Side-chain swaps in a nanobody against a bacterial lysozyme

The target was a lysozyme from Gammaproteobacteria: MQISEKGLKKLKIYEGCSLTAYLCPARVWTIGYGHTRGVKPGDAITDEQATQFLLEDLAPVYLTIESNVKVPLTQGQFDALCSFIFNCGAGAFVRSTLLKKLNACDYKGAANEFMRWNQAGGRILPGLDARRASERTMFLS

The starting nanobody, numbered sequentially rather than by an antibody scheme, was: QVQLQESGGGLVQAGGSLRLSCAVSGINLKGFIIYWYRQAPGKQRELVAIIERNDDPLYADSAKGRFTISRDNTKNTVYLQMDNLKPEDTAVYYCNALKLIESYWGQGTQVTVSS

Backbone model:
Amino acid sequence: MQISEKGLKKLKIYEGCSLTAYLCPARVWTIGYGHTRGVKPGDAITDEQATQFLLEDLAPVYLTIESNVKVPLTQGQFDALCSFIFNCGAGAFVRSTLLKKLNACDYKGAANEFMRWNQAGGRILPGLDARRASERTMFLS
Amino acid sequence: QVQLQESGGGLVQAGGSLRLSCAVSGINLKGFIIYWYRQAPGKQRELVAIIERNDDPLYADSAKGRFTISRDNTKNTVYLQMDNLKPEDTAVYYCNALKLIESYWGQGTQVTVSS
Repeated sequence: MQISEKGLKKLKIYEGCSLTAYLCPARVWTIGYGHTRGVKPGDAITDEQATQFLLEDLAPVYLTIESNVKVPLTQGQFDALCSFIFNCGAGAFVRSTLLKKLNACDYKGAANEFMRWNQAGGRILPGLDARRASERTMFLS
Repeated sequence: QVQLQESGGGLVQAGGSLRLSCAVSGINLKGFIIYWYRQAPGKQRELVAIIERNDDPLYADSAKGRFTISRDNTKNTVYLQMDNLKPEDTAVYYCNALKLIESYWGQGTQVTVSS
């Protein structure tokens, strides 16, 4: 599977976009929707190029899903997992109760697990709550 | 008109090798992400390998160490070298070229690995 146009649109909303290179808090040159590979100070890109980088950066996410999810997925479920893994990381997903419930065919239980992932740096972030709710809705659609 | 044509499939014994080709016309492959998928009878289509626009390859766990994806932009062709083939590699193999909303699929080539 690959992310749908609808899923990609939602992911773009939550990731935000920079068309000029900036230094992220981790001191990594970043551009577009969180793209880092090959980014140099002073780089500038178009909206089209930012989208292309996002699609490239989703490739490892697709392989994470392929390797770890042992049950059938709908397009909405796949899109939601793409958004979740892109944000939280493959390692967090692989260790998650969400994945355990999903592989036990507990789709509703897995959907509810999204809501537990609302922290960054040990702090609850309201923006993550909104994103997790959107991902849960996408997963259940 | 855009056409993707897979070739190089066939019957091979376990432990053997095949080289699949995806020849592309109507578009320039430069600038596209290329995917190889496969589908065995009664199973969902699964992702096998990816080559990014910068020629960085990525592989599914089932393919790592045995398969090699490559691109020749001068021939507008993508390859999948498959070594140490196993019966579970038996499937129809599809190439897919993606750039933004443009997505093009080949018709597939059959690979059959006998034990």

All structures and binding outcomes here were computed, not measured.

The first candidate was Gly31Gln/Arg53His. Gly31 in CDR1 had grazed target Gln52, while Arg53 in CDR2 lay against that glutamine and formed a salt bridge with target Glu56. Against the starting design, the pair was predicted to make a poorer binder. No reliable pose emerged, but mostly uncharged histidine probably could not sustain the bridge.

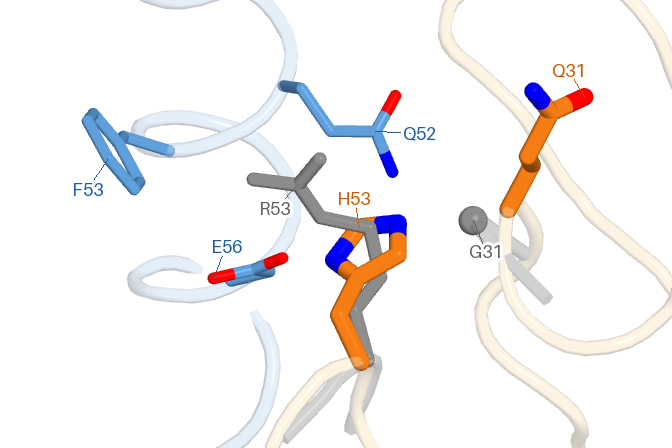
Gly31Gln/Arg53His is overlaid on the earlier pose, with old side chains gray, new ones orange, and target Gln52, Phe53 and Glu56 blue. Here and below, any dashes link polar atoms that lie close in one sampled model; the text goes by what most predictions agree on, which may be fewer bonds.

Arg53Asp/Leu100Trp changed the same arginine and CDR3's Leu100, which had touched target Glu48 and Thr51 and made a backbone hydrogen bond with Gln52. Predicted affinity sank far below the starting design's. The binder could not be placed with confidence, though aspartate would plausibly repel target Glu56.

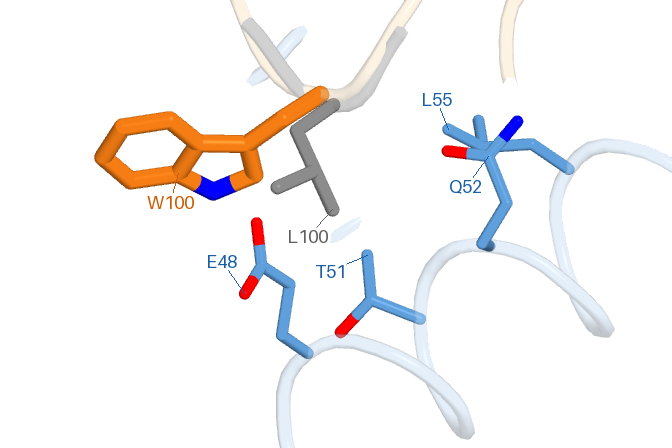
Leu100Trp is overlaid on the earlier pose beside target Glu48, Thr51, Gln52 and Leu55.

Leu98Ser/Ile101Val altered CDR3, where Leu98 had brushed target Gln2 and Gln52, and Ile101 target Glu5. Under these swaps, modelled binding was much worse. The pose was uncertain, and such faint contacts did not explain the loss.

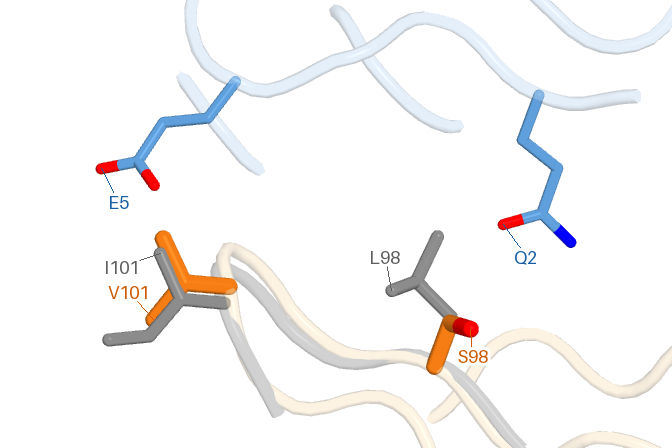
Leu98Ser/Ile101Val is overlaid on the earlier pose near target Gln2 and Glu5.

Glu52Ile replaced a CDR2 glutamate that had pressed against the similarly negative target Glu56. Its computed effect on binding was strongly positive, and this became the working design. Isoleucine kept the contact without the charge, probably relieving repulsion. Gly31 gained a backbone hydrogen bond with target Gln52, Asp55 formed a salt bridge with target Arg37, and Arg53 shifted its packing from target Gln52 to Phe53.

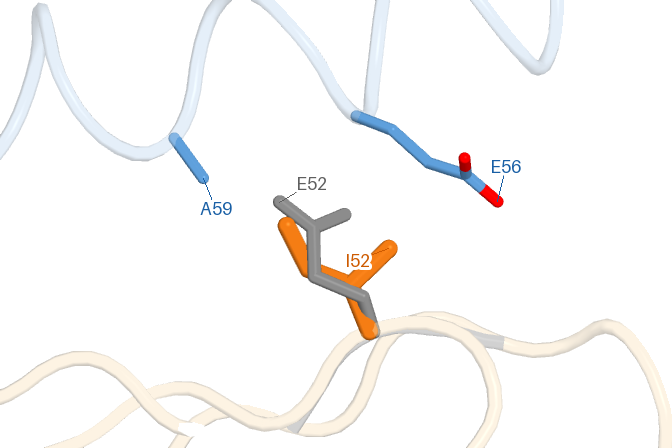
Glu52Ile is shown with target Glu56 and Ala59.

Gly31Val/Leu100Phe changed two residues that made backbone hydrogen bonds with target Gln52. This candidate's predicted binding was far weaker than the working design's. Phe100 kept its bond but stopped packing against that glutamine, and Val31 lost its bond. Glycine may permit a backbone shape that valine resists, although either swap could have been responsible.

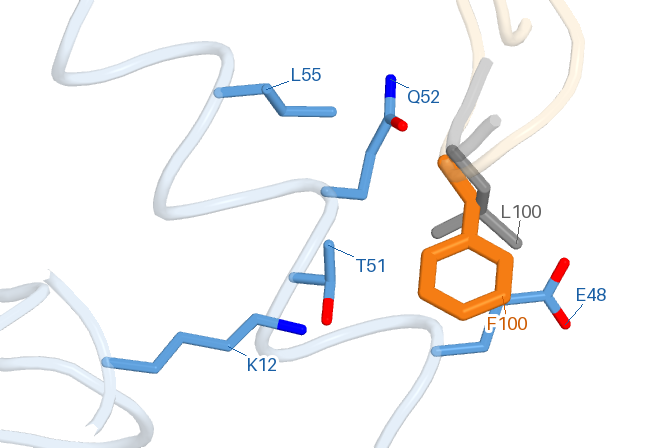
Leu100Phe is shown with target Lys12, Glu48, Thr51, Gln52 and Leu55.

Ile33Val/Ile52Leu replaced two isoleucines resting on target Glu56, with Ile33 also reaching target Leu55. Binding worsened sharply in the prediction. No dependable pose showed why, but a large response to such conservative swaps suggested that exact shape mattered at one or both positions.

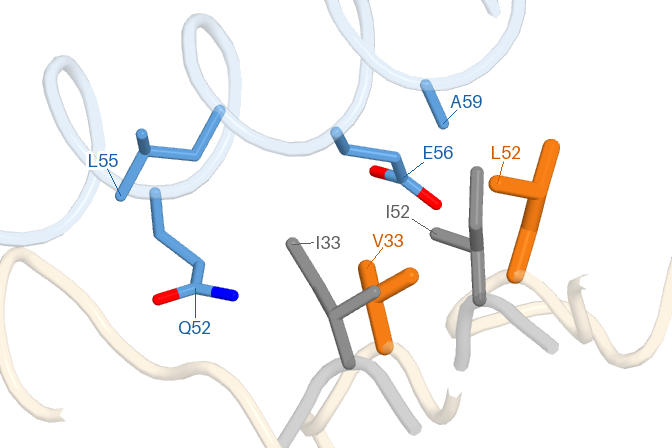
Ile33Val/Ile52Leu appears with target Gln52, Leu55, Glu56 and Ala59.

Ile52Arg/Leu58Phe changed the isoleucine beside target Glu56 and a CDR2 leucine lying across target Ala59, Pro60 and Leu63. The pair was predicted to leave a far poorer binder, with no trustworthy pose. Arginine offered a complementary charge, but either larger side chain may have crowded the target's helical surface.

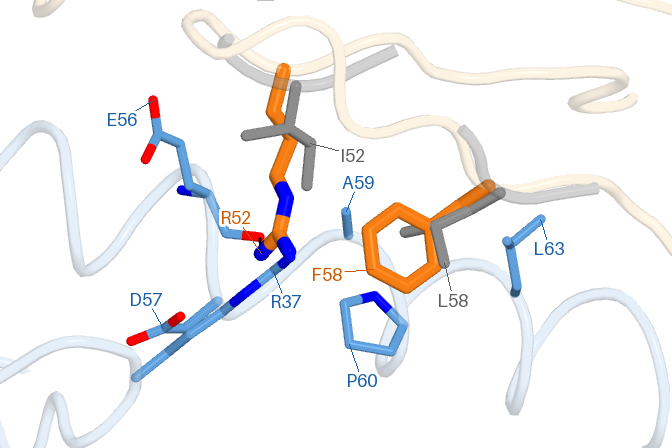
Ile52Arg/Leu58Phe appears with target Arg37, Glu56, Asp57, Ala59, Pro60 and Leu63.

Arg53Thr/Tyr59Trp replaced the arginine bridging to target Glu56 and a tyrosine skimming target Leu63. Expected affinity fell below the working design's. Thr53 hydrogen-bonded to Glu56, while Trp59 remained peripheral. Ile52 lost its contact with target Glu56, and Asp55 its bridge to target Arg37. A neutral hydrogen bond was probably a poor substitute for the charge pair.

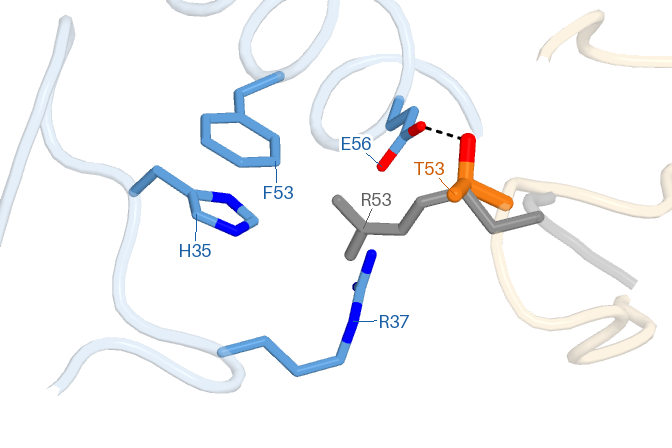
Arg53Thr is shown with target His35, Arg37, Phe53 and Glu56.

Gly31Ala/Leu98Phe enlarged the glycine bonded to target Gln52 and a leucine now resting on target Leu55. With these swaps, computed binding was much worse. Phe98 reached target Gln2 as well as Leu55, Lys99 bridged to target Glu48, and Ile101 met target Glu5. However, binder positions 31 and 100 both lost their backbone hydrogen bonds with target Gln52, which apparently outweighed the added contacts.

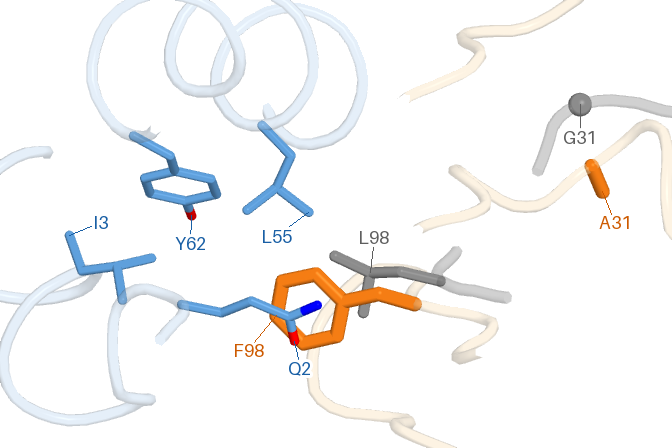
Gly31Ala/Leu98Phe is shown with target Gln2, Ile3, Leu55 and Tyr62.

Leu98Asn changed only that leucine against target Leu55. Its predicted effect was about neutral, and the working design kept leucine. Asparagine gave up the nonpolar contact for a hydrogen bond with target Gln2, seemingly an even trade.

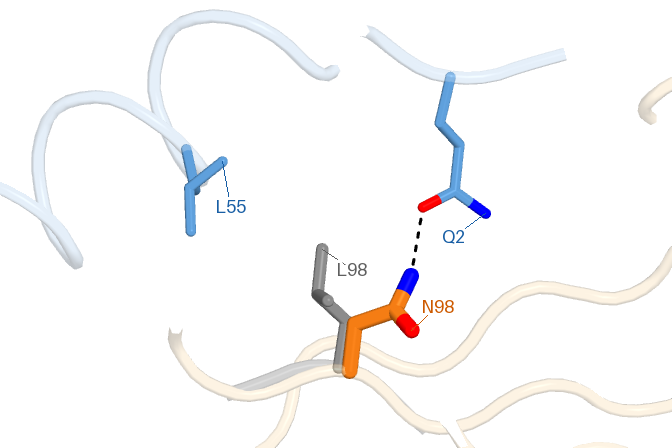
Leu98Asn appears beside target Gln2 and Leu55.

Leu58Ile/Ile101Leu altered the leucine covering target Ala59, Pro60 and Leu63, and an isoleucine with no lasting target contact. Modelled binding was weaker than the working design's. Leu101 reached target Glu5, but Ile58 no longer touched Ala59. Leu47 also parted from target Tyr62, and the bridge from Asp55 to target Arg37 broke. Branching closer to the backbone at position 58 may have disturbed the fit.

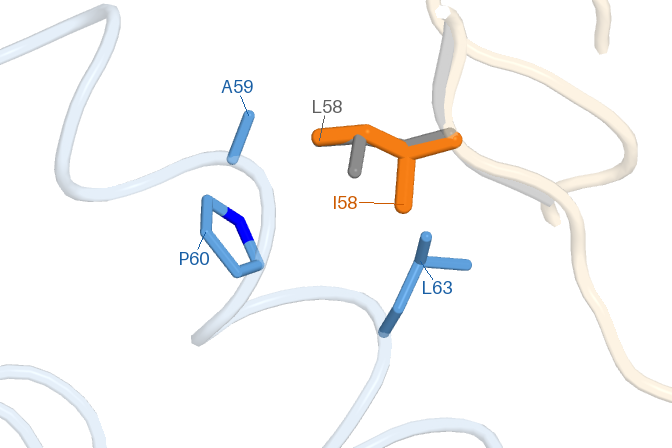
Leu58Ile appears beside target Ala59, Pro60 and Leu63.

Ile33Arg/Leu98Phe replaced two residues touching target Leu55, the first also touching Glu56. Against the working design, this was predicted to give a much poorer binder. Its pose was unresolved, but a long, charged arginine would probably suit the surface around Leu55 badly, even with a glutamate nearby.

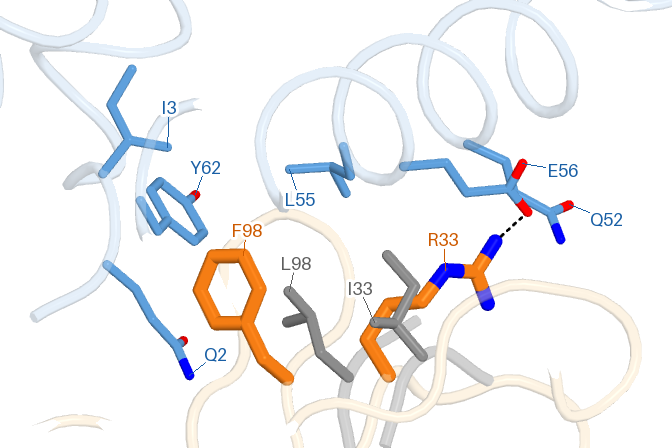
Ile33Arg/Leu98Phe is shown with target Gln2, Ile3, Gln52, Leu55, Glu56 and Tyr62.

Asn96His changed a CDR3 residue hydrogen-bonded to target Gln2. Computed affinity dropped below the working design's. Histidine kept the bond, yet Asp55 lost its bridge to target Arg37. The local contact did not explain the decline, though the larger ring may have shifted the binder.

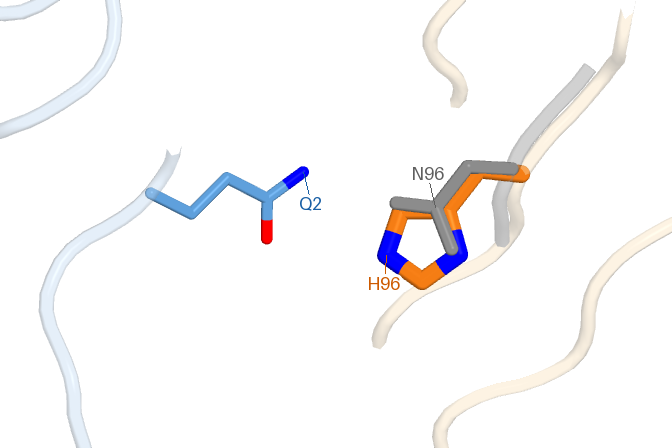
Asn96His is shown with target Gln2.

Asn54Glu/Lys99Tyr replaced a CDR2 asparagine without a steady target partner and a CDR3 lysine that only grazed target Gln52. Under these swaps, predicted binding was better, and both entered the working design. Tyr99 settled against Gln52, while Glu54 still had no regular partner. The ring's broad packing surface was the likelier reason, but neither swap was tested alone.

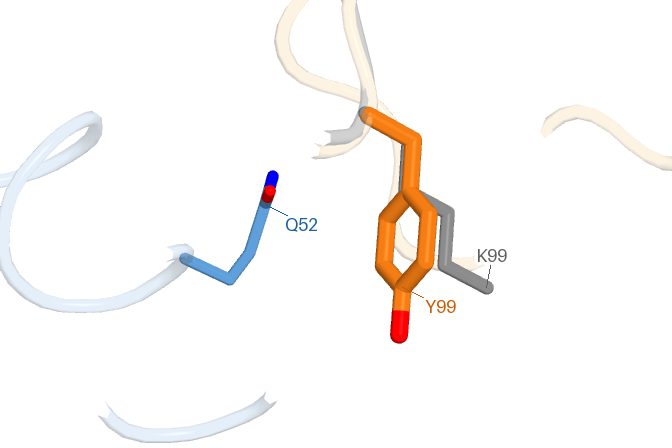
Lys99Tyr appears beside target Gln52.

Tyr35Phe/Leu98Val changed a CDR1 tyrosine lying against target Gln2 and Tyr62, and the leucine on target Leu55. The modelled effect on binding was positive, and both swaps were carried forward. Phe35 kept the ring's contacts, while Val98 left Leu55 and only brushed target Gln2 and Gln52. Removing the hydroxyl may have spared the cost of burying a polar group, or valine may have eased crowding. The contacts did not distinguish these possibilities.

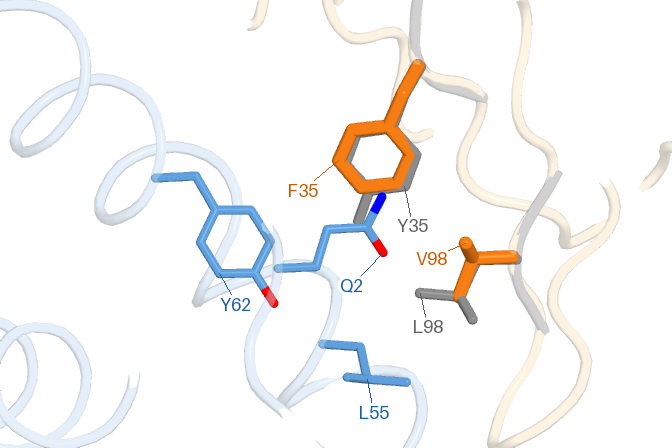
Tyr35Phe/Leu98Val appears with target Gln2, Leu55 and Tyr62.

Tyr99Ser replaced the ring resting on target Gln52. This candidate was expected to bind far more weakly than the working design. Serine scarcely reached the target, Leu100 lost its packing and backbone hydrogen bond with Gln52, and Asp61 lost a hydrogen bond to target Ser67. Packing at position 99 thus seemed to hold the neighbouring part of CDR3 in place.

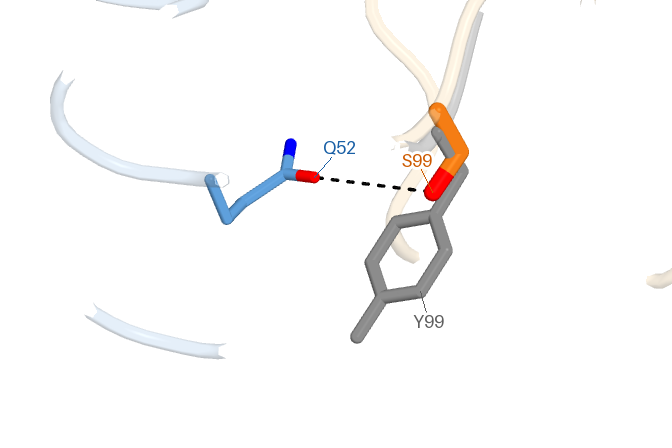
Tyr99Ser is shown with target Gln52.

Gly31Tyr/Phe35Ser changed the glycine bonded to target Gln52 and the ring against target Gln2 and Tyr62. Predicted binding worsened greatly. Tyr31 lost the backbone bond, Ser35 made no stable contact, and Ile50 left target Leu63. A new hydrogen bond from Ser103 to target Gln2 apparently could not compensate.

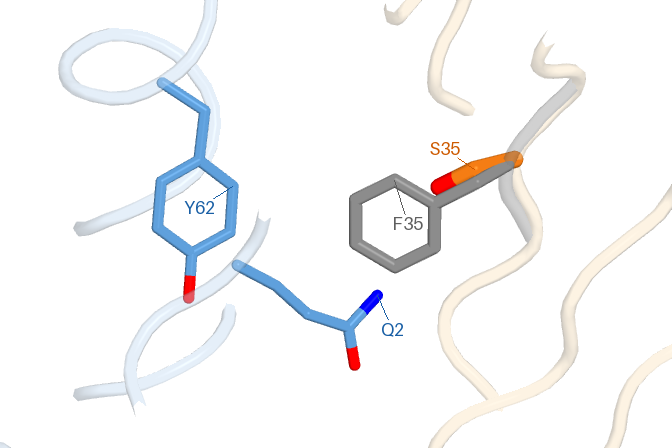
Phe35Ser is shown with target Gln2 and Tyr62.

Asp56Trp/Tyr99Val replaced a CDR2 aspartate, by then bridging to target Arg37, and the tyrosine on target Gln52. The pair was predicted to leave binding about unchanged and was not kept. Trp56 lay against target Arg37 and Pro60, and Val99 preserved the Gln52 packing. Leu47 lost a backbone hydrogen bond with target Glu66, while Arg53 no longer sat near the positive charge of target Arg37. Gains and losses plausibly cancelled.

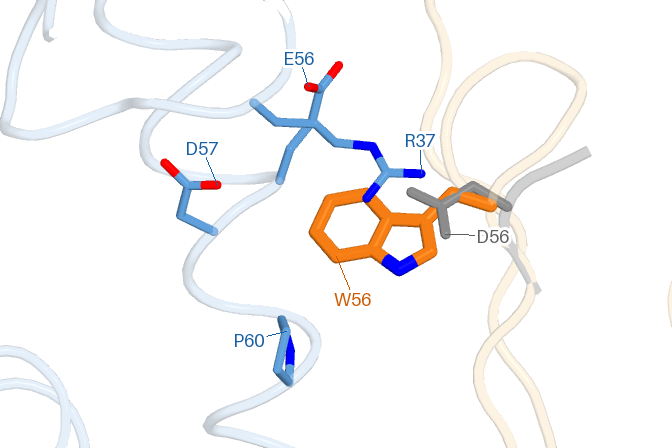
Asp56Trp appears with target Arg37, Glu56, Asp57 and Pro60.

The best design overall, predicted to bind far better than the start, carried Tyr35Phe/Glu52Ile/Asn54Glu/Leu98Val/Lys99Tyr: QVQLQESGGGLVQAGGSLRLSCAVSGINLKGFIIFWYRQAPGKQRELVAIIIREDDPLYADSAKGRFTISRDNTKNTVYLQMDNLKPEDTAVYYCNAVYLIESYWGQGTQVTVSS

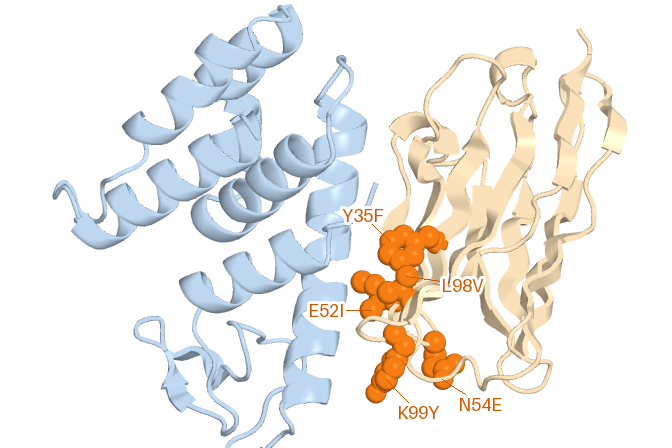
The whole complex is shown with the target pale blue, the binder pale orange and the swapped side chains as orange spheres.

The predictions favored a binder that laid closely fitting nonpolar side chains along the target's helical surface from Leu55 to Leu63, using Ile33, Phe35, Leu47, Ile50, Ile52 and Leu58. The clearest preference was beside target Glu56, for isoleucine rather than glutamate at binder position 52, with Arg53 supplying the opposite charge. Around target Gln52, they favored Gly31 and Leu100 for their backbone hydrogen bonds, and a side chain able to pack at position 99, such as tyrosine or perhaps valine. Tyr37 and Asn96 provided hydrogen bonds to target Gln2, and Asp56 paired with target Arg37.

The predictions disfavored serine at binder position 99 and histidine at 96. Less certainly, because the swaps came in pairs, they also argued against any side chain at 31, replacing Arg53, removing the ring at 35, reshaping Ile33, Ile52 or Leu58, and placing aromatic rings at 98 or 100. Extra contacts did not improve predicted binding when they came at the expense of the backbone hydrogen bonds with target Gln52.